The target is an acyl dehydratase from Alphaproteobacteria, or possibly one domain of it. Its binding site spans a strand, parts of several helices and the neighboring loops.

Target sequence: MVPDDTLLFQYSALGFNSHRIHLDRAYARDVEGFPDLVVNGGLTTLLLTEHLRTAHGVSPSALKARYLAPLFCARPMTLSAEARADGWGLRAFDDAGRLAVDITVEA

The starting design is an 81-residue minibinder: GLRITGRRGGPTLELVDPEGLSQEEAAKKAAEEVAERRDELPEKDSFSATVKFPDEDNEPNMVIVKFTIDKNDKVSYKIIN

Co-folded model of the target and the binder:
């Protein structure tokens, strides 16, 4: 899936996460030196838990998120859910195949 | 301890001697190291960095933190992940 600035705005508004790195591309690029808007950590977590719910019918009871690298607007990310003995592993990979988010879910 | 890398696009700050940290504890420790090592960091009044740390399970984790340095070299921080 490819996150766009509309999705980042919607999440930032609903999640009360309005930092300029998520909303103001010129600020993110020219002031902070990121390649584009930074995807909210919470947005990626939401996308992963929604993928788990829609693909596997599972709603998590508890989760632990590990953020390993930033993800950026207009760059594809790959979402995966893997069943485990007592829960799920949820992972997001950037467009270079690098693991960016790793979530352990208890079900 | 703190390891500083990633000079393009802003620094990456890796906490070297951590005891397993929450996001807030990692941001606070990073701010203290920023205050001590100002000469190795951007001369801007504020900058953002990726702060890498071992979390409370001793597993790799990171947060994005904005540091603000006032005219008295006091450092404040805000998690902006």
């Amino acid at each position: 899936m490819v996150p766009d600035d509309t999705l980042l705005f919607q999440y930032s508004a609903l999640g009360f996460n309005s930092h300029r790195i998520h909303l103001d591309r010129a600020y993110a690029r020219d002031v902070e030196g990121f390649p584009d808007l930074v995807v909210n950590g919470g947005l990626t977590t939401l996308l992963l838990t929604e993928h788990l719910r829609t693909a596997h019918g599972v709603s998590p009871s508890a989760l632990k998120a590990r953020y390993l690298a930033p993800l950026f607007c207009a760059r594809p990310m790959t979402l995966s859910a893997e069943a485990r003995a007592d829960g799920w592993g949820l992972r997001a990979f950037d467009d270079a195949g690098r693991l960016a988010v790793d979530i352990t879910v208890e079900a | 301890g703190l390891r500083i890398t990633g000079r393009r696009g802003g620094p990456t700050l890796e906490l070297v001697d951590p005891e397993g940290l929450s996001q807030e504890e990692a941001a606070k420790k990073a701010a203290e190291e920023v205050a001590e090592r100002r000469d190795e960091l951007p001369e801007k009044d504020s900058f953002s960095a990726t702060v890498k740390f071992p979390d409370e399970d001793n597993e790799p984790n990171m947060v994005i933190v904005k540091f603000t340095i006032d005219k008295n070299d006091k450092v404040s921080y805000k998690i902006i992940n």

All structures and binding effects here are predicted by computation, not measured. Each candidate mutates the current lead, the best design so far, beginning with this one.

Imagine a candidate carrying D55Q, D57E, K66R and K78N. Binder D55 and D57 form salt bridges with target K64, while K66 grazes target Y27 and K78 rests on target H19. How would its affinity compare?

Predicted affinity is far lower, and the binder cannot be placed reliably. Removing one negative charge and lengthening the other acid may upset the pairing with target K64, though no mutation is isolated.

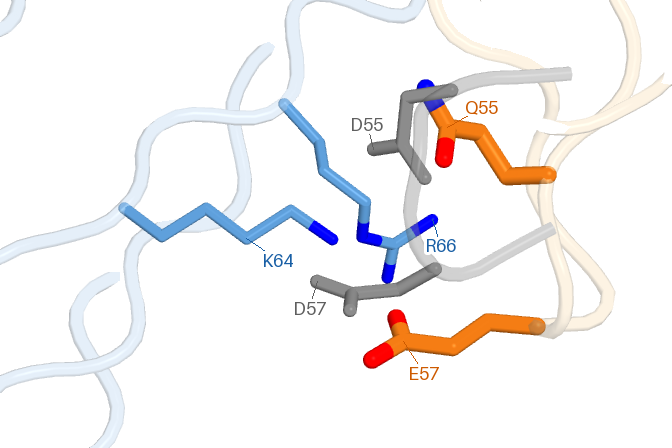
D55Q and D57E, laid onto the earlier pose near target K64 and R66, with old side chains gray, new ones orange and target residues blue. In every panel, a dashed line is a polar contact in that particular model; only those that persist from model to model count as bonds in the text.

Binder S48 hydrogen-bonds to target E32, and I80 lies against target H19 and I21, its backbone bonding to H22. Does a candidate with S48N and I80S outperform the current lead?

No, it is predicted to underperform. N48 still bonds to target E32, and S80 to H22, but the packing on I21 goes. Binder K66 gains contact with target H19, while N81 loses its backbone bond to target G41. Either mutation could be responsible.

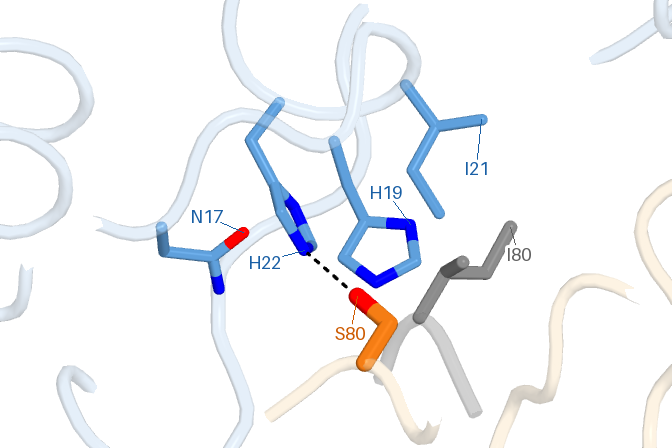
I80S beside target N17, H19, I21 and H22.

What is the impact of K52Q and D55N, where binder K52 has no lasting target contact and D55 pairs with target K64?

Computed binding strength decreases, and no dependable pose emerges. Asparagine is about the size of aspartate but uncharged, so the missing salt bridge is a plausible cause, although K52Q may contribute.

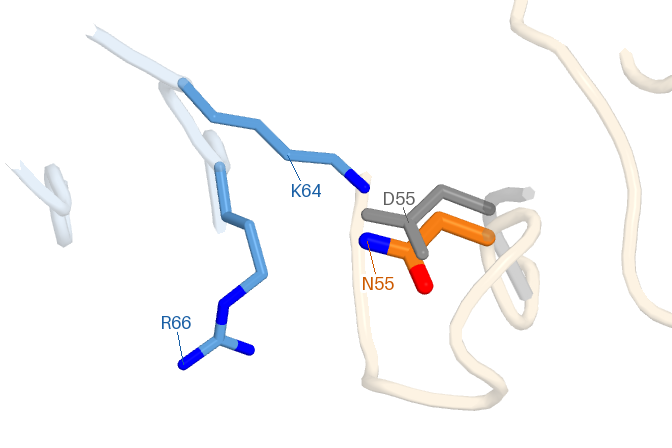
D55N near target K64 and R66.

Binder M62 shares a backbone hydrogen bond with target Y67 and lies along Y67 to P70. G9 brushes target E32 to F34, K66 grazes target Y27, and K52 has no steady partner. Will G9A, K52Y, M62I and K66R let the binder engage more strongly?

No, engagement is predicted to weaken, with the placement uncertain. Branched isoleucine may fit the target's strand edge less well than flexible methionine, but the other mutations cloud that inference.

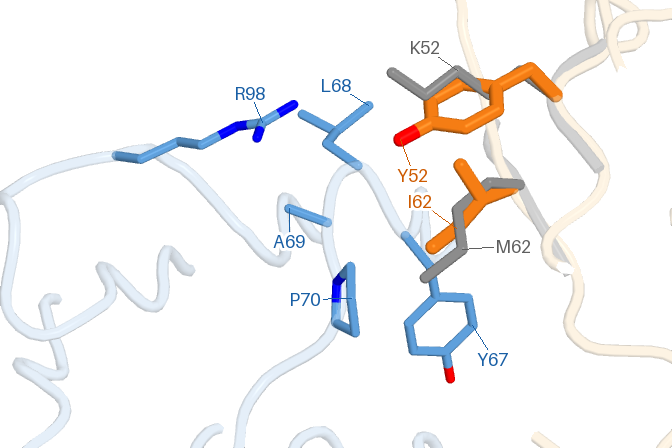
M62I and K52Y with target Y67, L68, A69, P70 and R98.

Suppose a candidate differs by D55N, D57S, E59N and I80T. The three binder acids pair with target K64, E59 also with target R66, and I80 contacts target H19, I21 and H22. How would its affinity compare?

Expected affinity is much lower, and the complex has no trustworthy arrangement. The whole acidic cluster facing two positive target residues is neutralized, which seems a likelier cause than I80T.

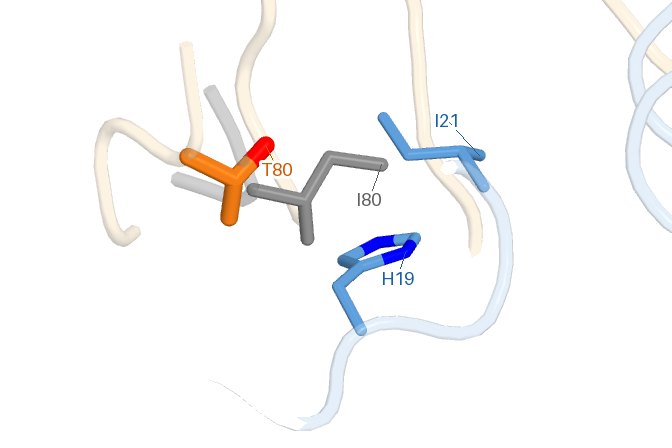
I80T beside target H19 and I21.

Binder T50 makes no steady contact, and I80 sits against target H19 and I21. Does the combination of T50L and I80S outperform the current lead?

Yes, it is predicted to, and it becomes the current lead. L50 reaches target F34, and S80 hydrogen-bonds to target H22, although binder M62 and K78 let go of target P70 and H19, respectively. Leucine's new hydrophobic contact is a likely benefit, but it is not tested alone.

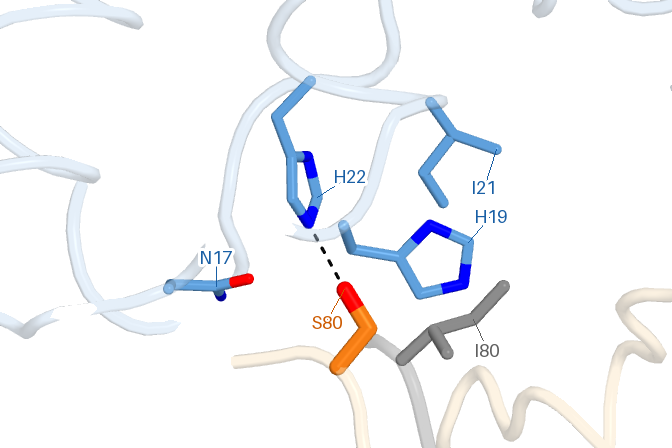
I80S among target N17, H19, I21 and H22.

How do P60E and K78R affect binding strength, given that binder P60 bonds through its backbone to target R66 and K78 now just skims target S18?

Modelled binding strength increases, and both mutations are carried forward. E60 keeps the backbone bond, and R78 hydrogen-bonds to target S18, perhaps thanks to arginine's longer reach. Binder G9 gains a backbone bond with target G33, while N81 loses its own with target G41.

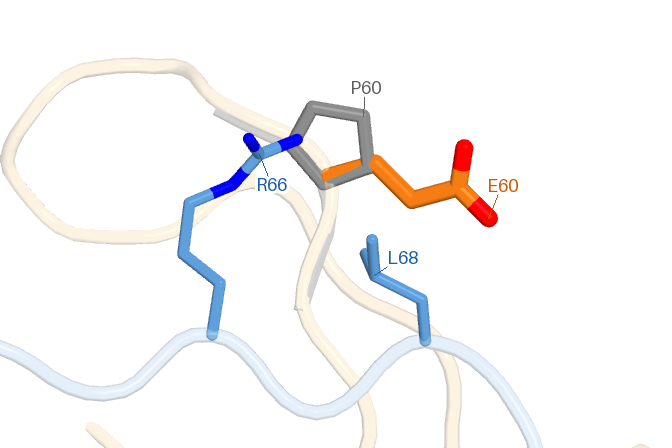
P60E next to target R66 and L68.

Binder R8 lightly touches target G33, and E59 forms salt bridges with target K64 and R66. Will R8N and E59D strengthen engagement?

No, it is predicted to be about as strong, so the current lead stays. N8 has no steady contact, and the shorter D59 keeps only the K64 bridge while still lying against R66. Binder N81 regains its backbone bond as G9 loses its bond. Keeping the negative charge may be what makes this tolerable.

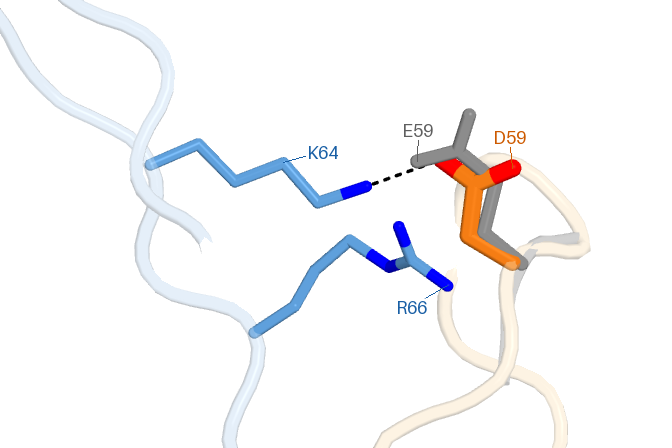
E59D facing target K64 and R66.

Imagine changing only S48N, where the binder's serine hydrogen-bonds to target E32 through both backbone and side chain. How would affinity compare?

Predicted affinity falls sharply, and the pose becomes unreliable. The larger asparagine may be hard to accommodate in this particular version of the binder, though the contacts cannot show why.

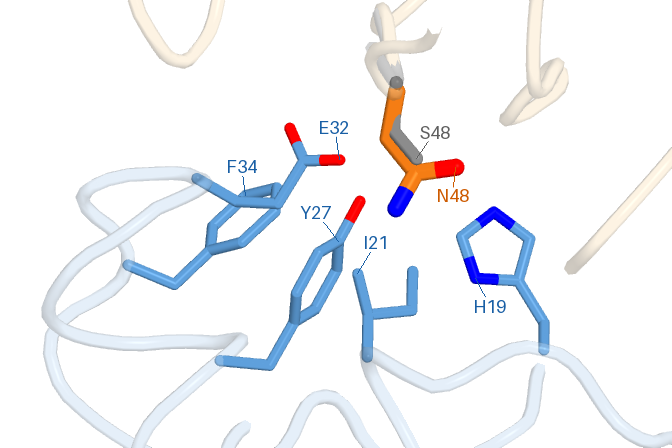
S48N, laid onto the earlier pose, with target H19, I21, Y27, E32 and F34.

Binder K44, in a loop, hydrogen-bonds to the backbone of target V31. Does the K44W variant outperform the current lead?

No, it is computed to underperform by a wide margin. W44 makes no lasting contact. Lysine's flexible, charged tip suits an exposed backbone carbonyl, and a bulky ring apparently cannot take its place.

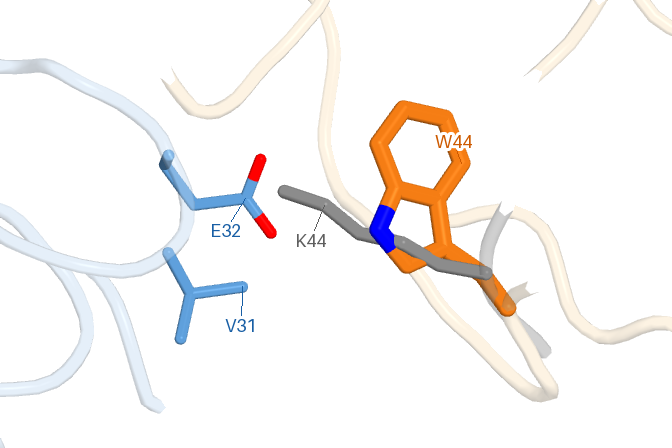
K44W near target V31 and E32.

What is the effect of T5S, S48N, E60P and V65A together? Binder T5 and V65 have no steady target contacts, S48 bonds to target E32, and the E60 backbone bonds to target R66.

Predicted binding strength increases, and this candidate takes the lead. N48 keeps the bonds to target E32 and nestles against E32 and I21. The restored P60 keeps its backbone bond, and binder M62 regains target P70. Since S48N alone is costly, its companions presumably help accommodate it, though S5 and A65 make no steady target contact.

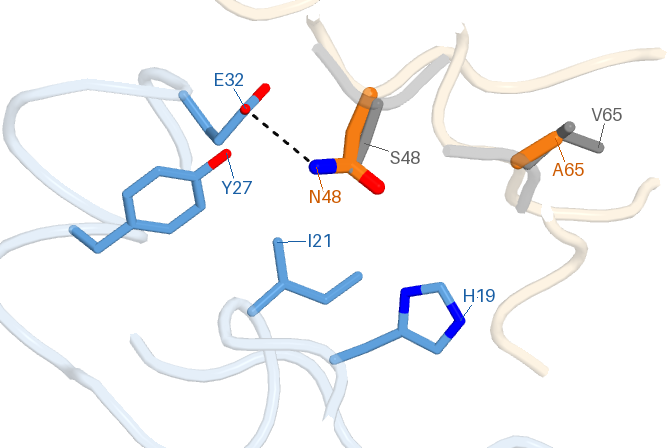
S48N and V65A with target H19, I21, Y27 and E32.

Binder L50 now rests on target P70, D57 and E59 pair with target K64, and E59 and the P60 backbone engage target R66. Will L50F, D57T, E59D and P60R tighten binding?

No, binding is expected to be much weaker, with no settled pose. E59D was tolerated earlier, so suspicion falls more on the lost acid at 57, the arginine introduced near positive target residues, or the bulkier F50.

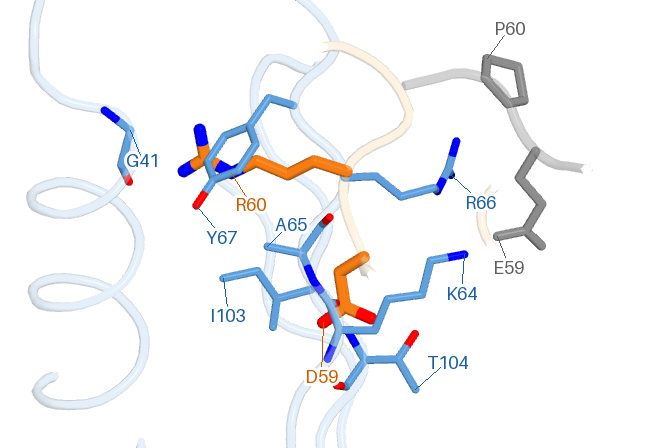
E59D and P60R, laid onto the earlier pose, with target G41, K64 to Y67, I103 and T104.

Consider a candidate with K44L and E59L. Binder K44 bonds to the target V31 backbone, and E59 bridges target K64 and R66. How would its affinity compare?

Modelled affinity is far lower. L44 has no stable contact, and L59 still leans on target R66 but forms no salt bridges. Both mutations put a hydrophobic side chain opposite polar partners, and both probably cost something.

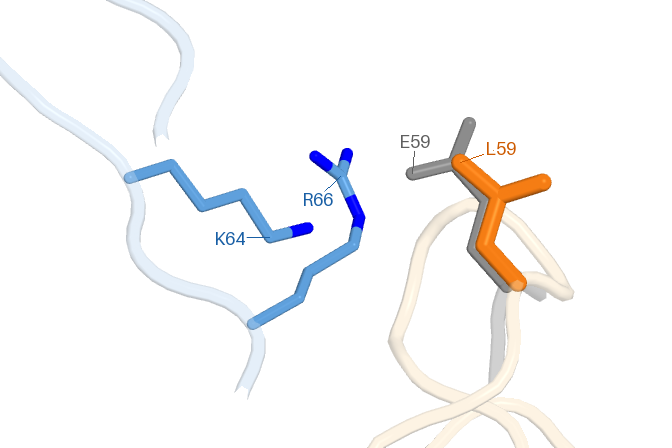
E59L opposite target K64 and R66.

Binder P11 lies in a loop and has no steady target contact. Does P11L outperform the current lead?

Yes, by prediction it does, and it is carried forward. L11 makes no steady contact either, but nearby R8 now bonds to the target D30 backbone and settles against target E32 and G33. Binder N48 and M62 release target I21 and P70, respectively. Removing the rigid proline probably lets the loop adopt a better shape.

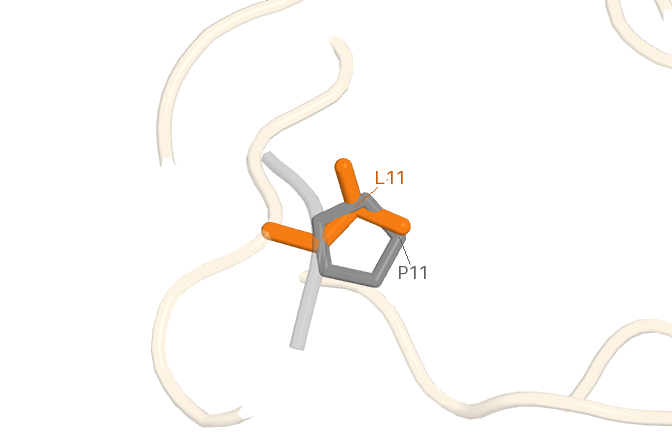
P11L, with no target residue close enough to draw.

What does R8F do to binding strength, given that binder R8 bonds to the backbones of target D30 and V31 and lies against E32 and G33?

Computed binding strength decreases. F8 moves over to target A69, P70 and R98, other contacts reshuffle, and binder R78 and N81 lose their bonds to target S18 and G42, respectively. The ring's new packing apparently fails to repay the hydrogen bonds arginine makes in this reshaped loop.

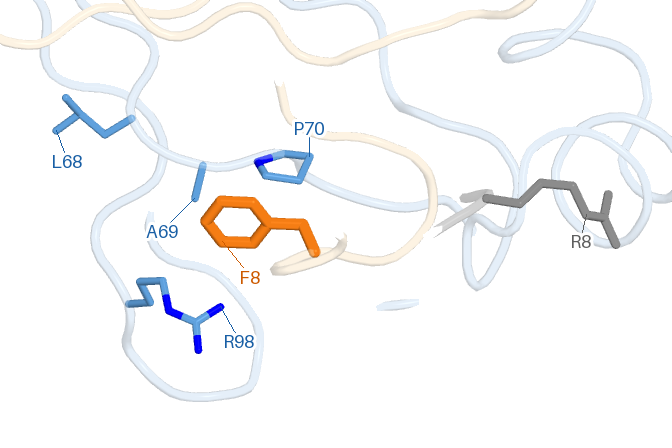
R8F near target L68, A69, P70 and R98, with the old binder laid onto the new pose.

Binder G9, K44, N61 and I79 all hydrogen-bond to the target: G9 to E32, K44 to V31, N61 to A65 and Y67, and I79 to H19. Will G9T, K44F, N61M and I79Q give stronger engagement?

No, predicted engagement is far weaker, and the binder's position is unresolved. Phenylalanine and methionine cannot reproduce the side-chain bonds that K44 and N61 make to the target's backbone, a likely but unisolated cause.

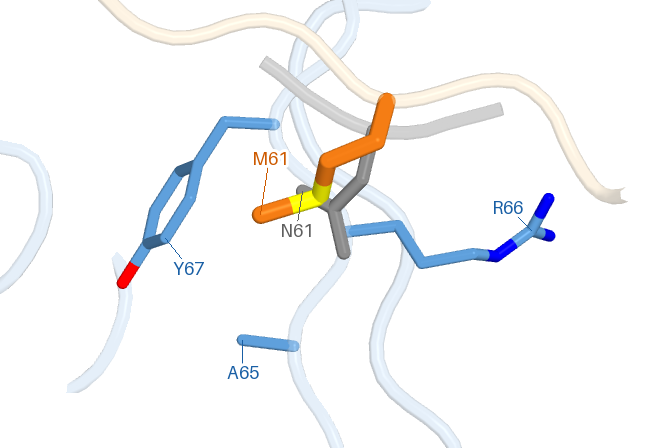
N61M beside target A65, R66 and Y67.

Picture a candidate with K71E and Y77P, at two binder positions without steady target contacts. How would its affinity compare?

Expected affinity is much lower. Neither new residue engages the target, yet binder R8 loses its hold on target D30, E32 and G33. Proline lacks the backbone NH used in strand pairing and may distort the binder's sheet, although the charge reversal could also matter.

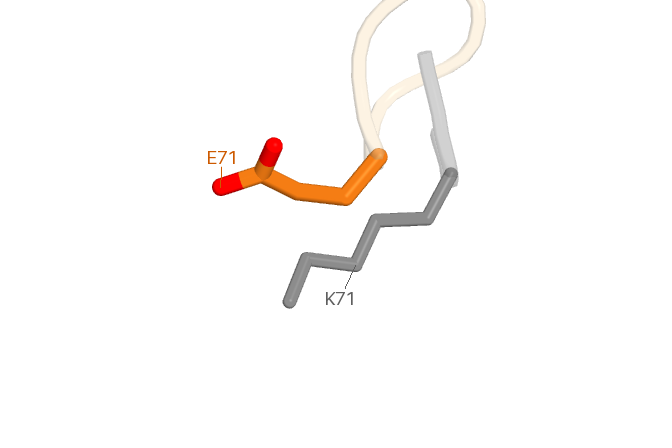
K71E, with no target residue near enough to show.

Binder K44 bonds to the target V31 backbone, while K71 has no lasting partner on the target. Does a candidate with K44W and K71E outperform the current lead?

No, it is predicted to underperform badly. W44 again finds no steady contact. Binder R7 meets target F34, but R8 and G9 lose contacts with target E32, and E59 loses its bridge to target K64. K44W was very costly alone, so K71E need not be to blame.

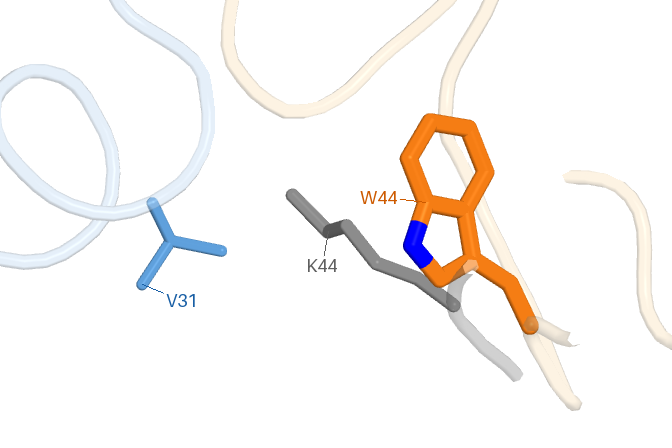
K44W near target V31.

The best design overall is the P11L candidate, which also carries T5S, S48N, T50L, V65A, K78R and I80S. It is predicted to bind far better than the starting design, with a confidently modelled interface.

Its sequence is: GLRISGRRGGLTLELVDPEGLSQEEAAKKAAEEVAERRDELPEKDSFNALVKFPDEDNEPNMVIAKFTIDKNDKVSYRISN

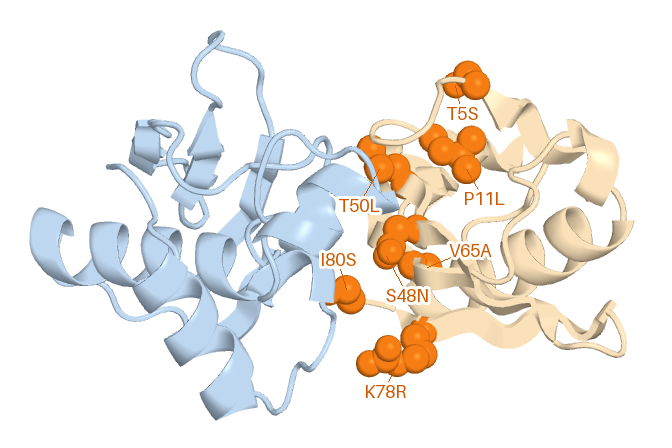
The whole final complex, with the target pale blue, the binder pale orange and side chains that differ from the start as orange spheres.

The predictions favor a binder that meets the target's strand with acids at 55, 57 and 59 for target K64 and R66, asparagine at 61 for the backbone of target A65 and Y67, and methionine at 62 along target Y67 to A69. Around target D30 to G33, they favor hydrogen bonding from lysine at 44, the glycine backbone at 9, and arginine at 8 once position 11 is leucine rather than proline. Position 48 bonds to target E32, with asparagine suiting it only in some sequence contexts.

Leucine at 50 supplies hydrophobic contact with target F34 or P70, while arginine at 78 and serine at 80 offer hydrogen bonds to target S18 and H22, although none of these is tested alone. The predictions argue against neutralizing the acidic cluster, putting hydrophobic residues at 44 or phenylalanine at 8, and, less certainly, placing proline in the strand at 77.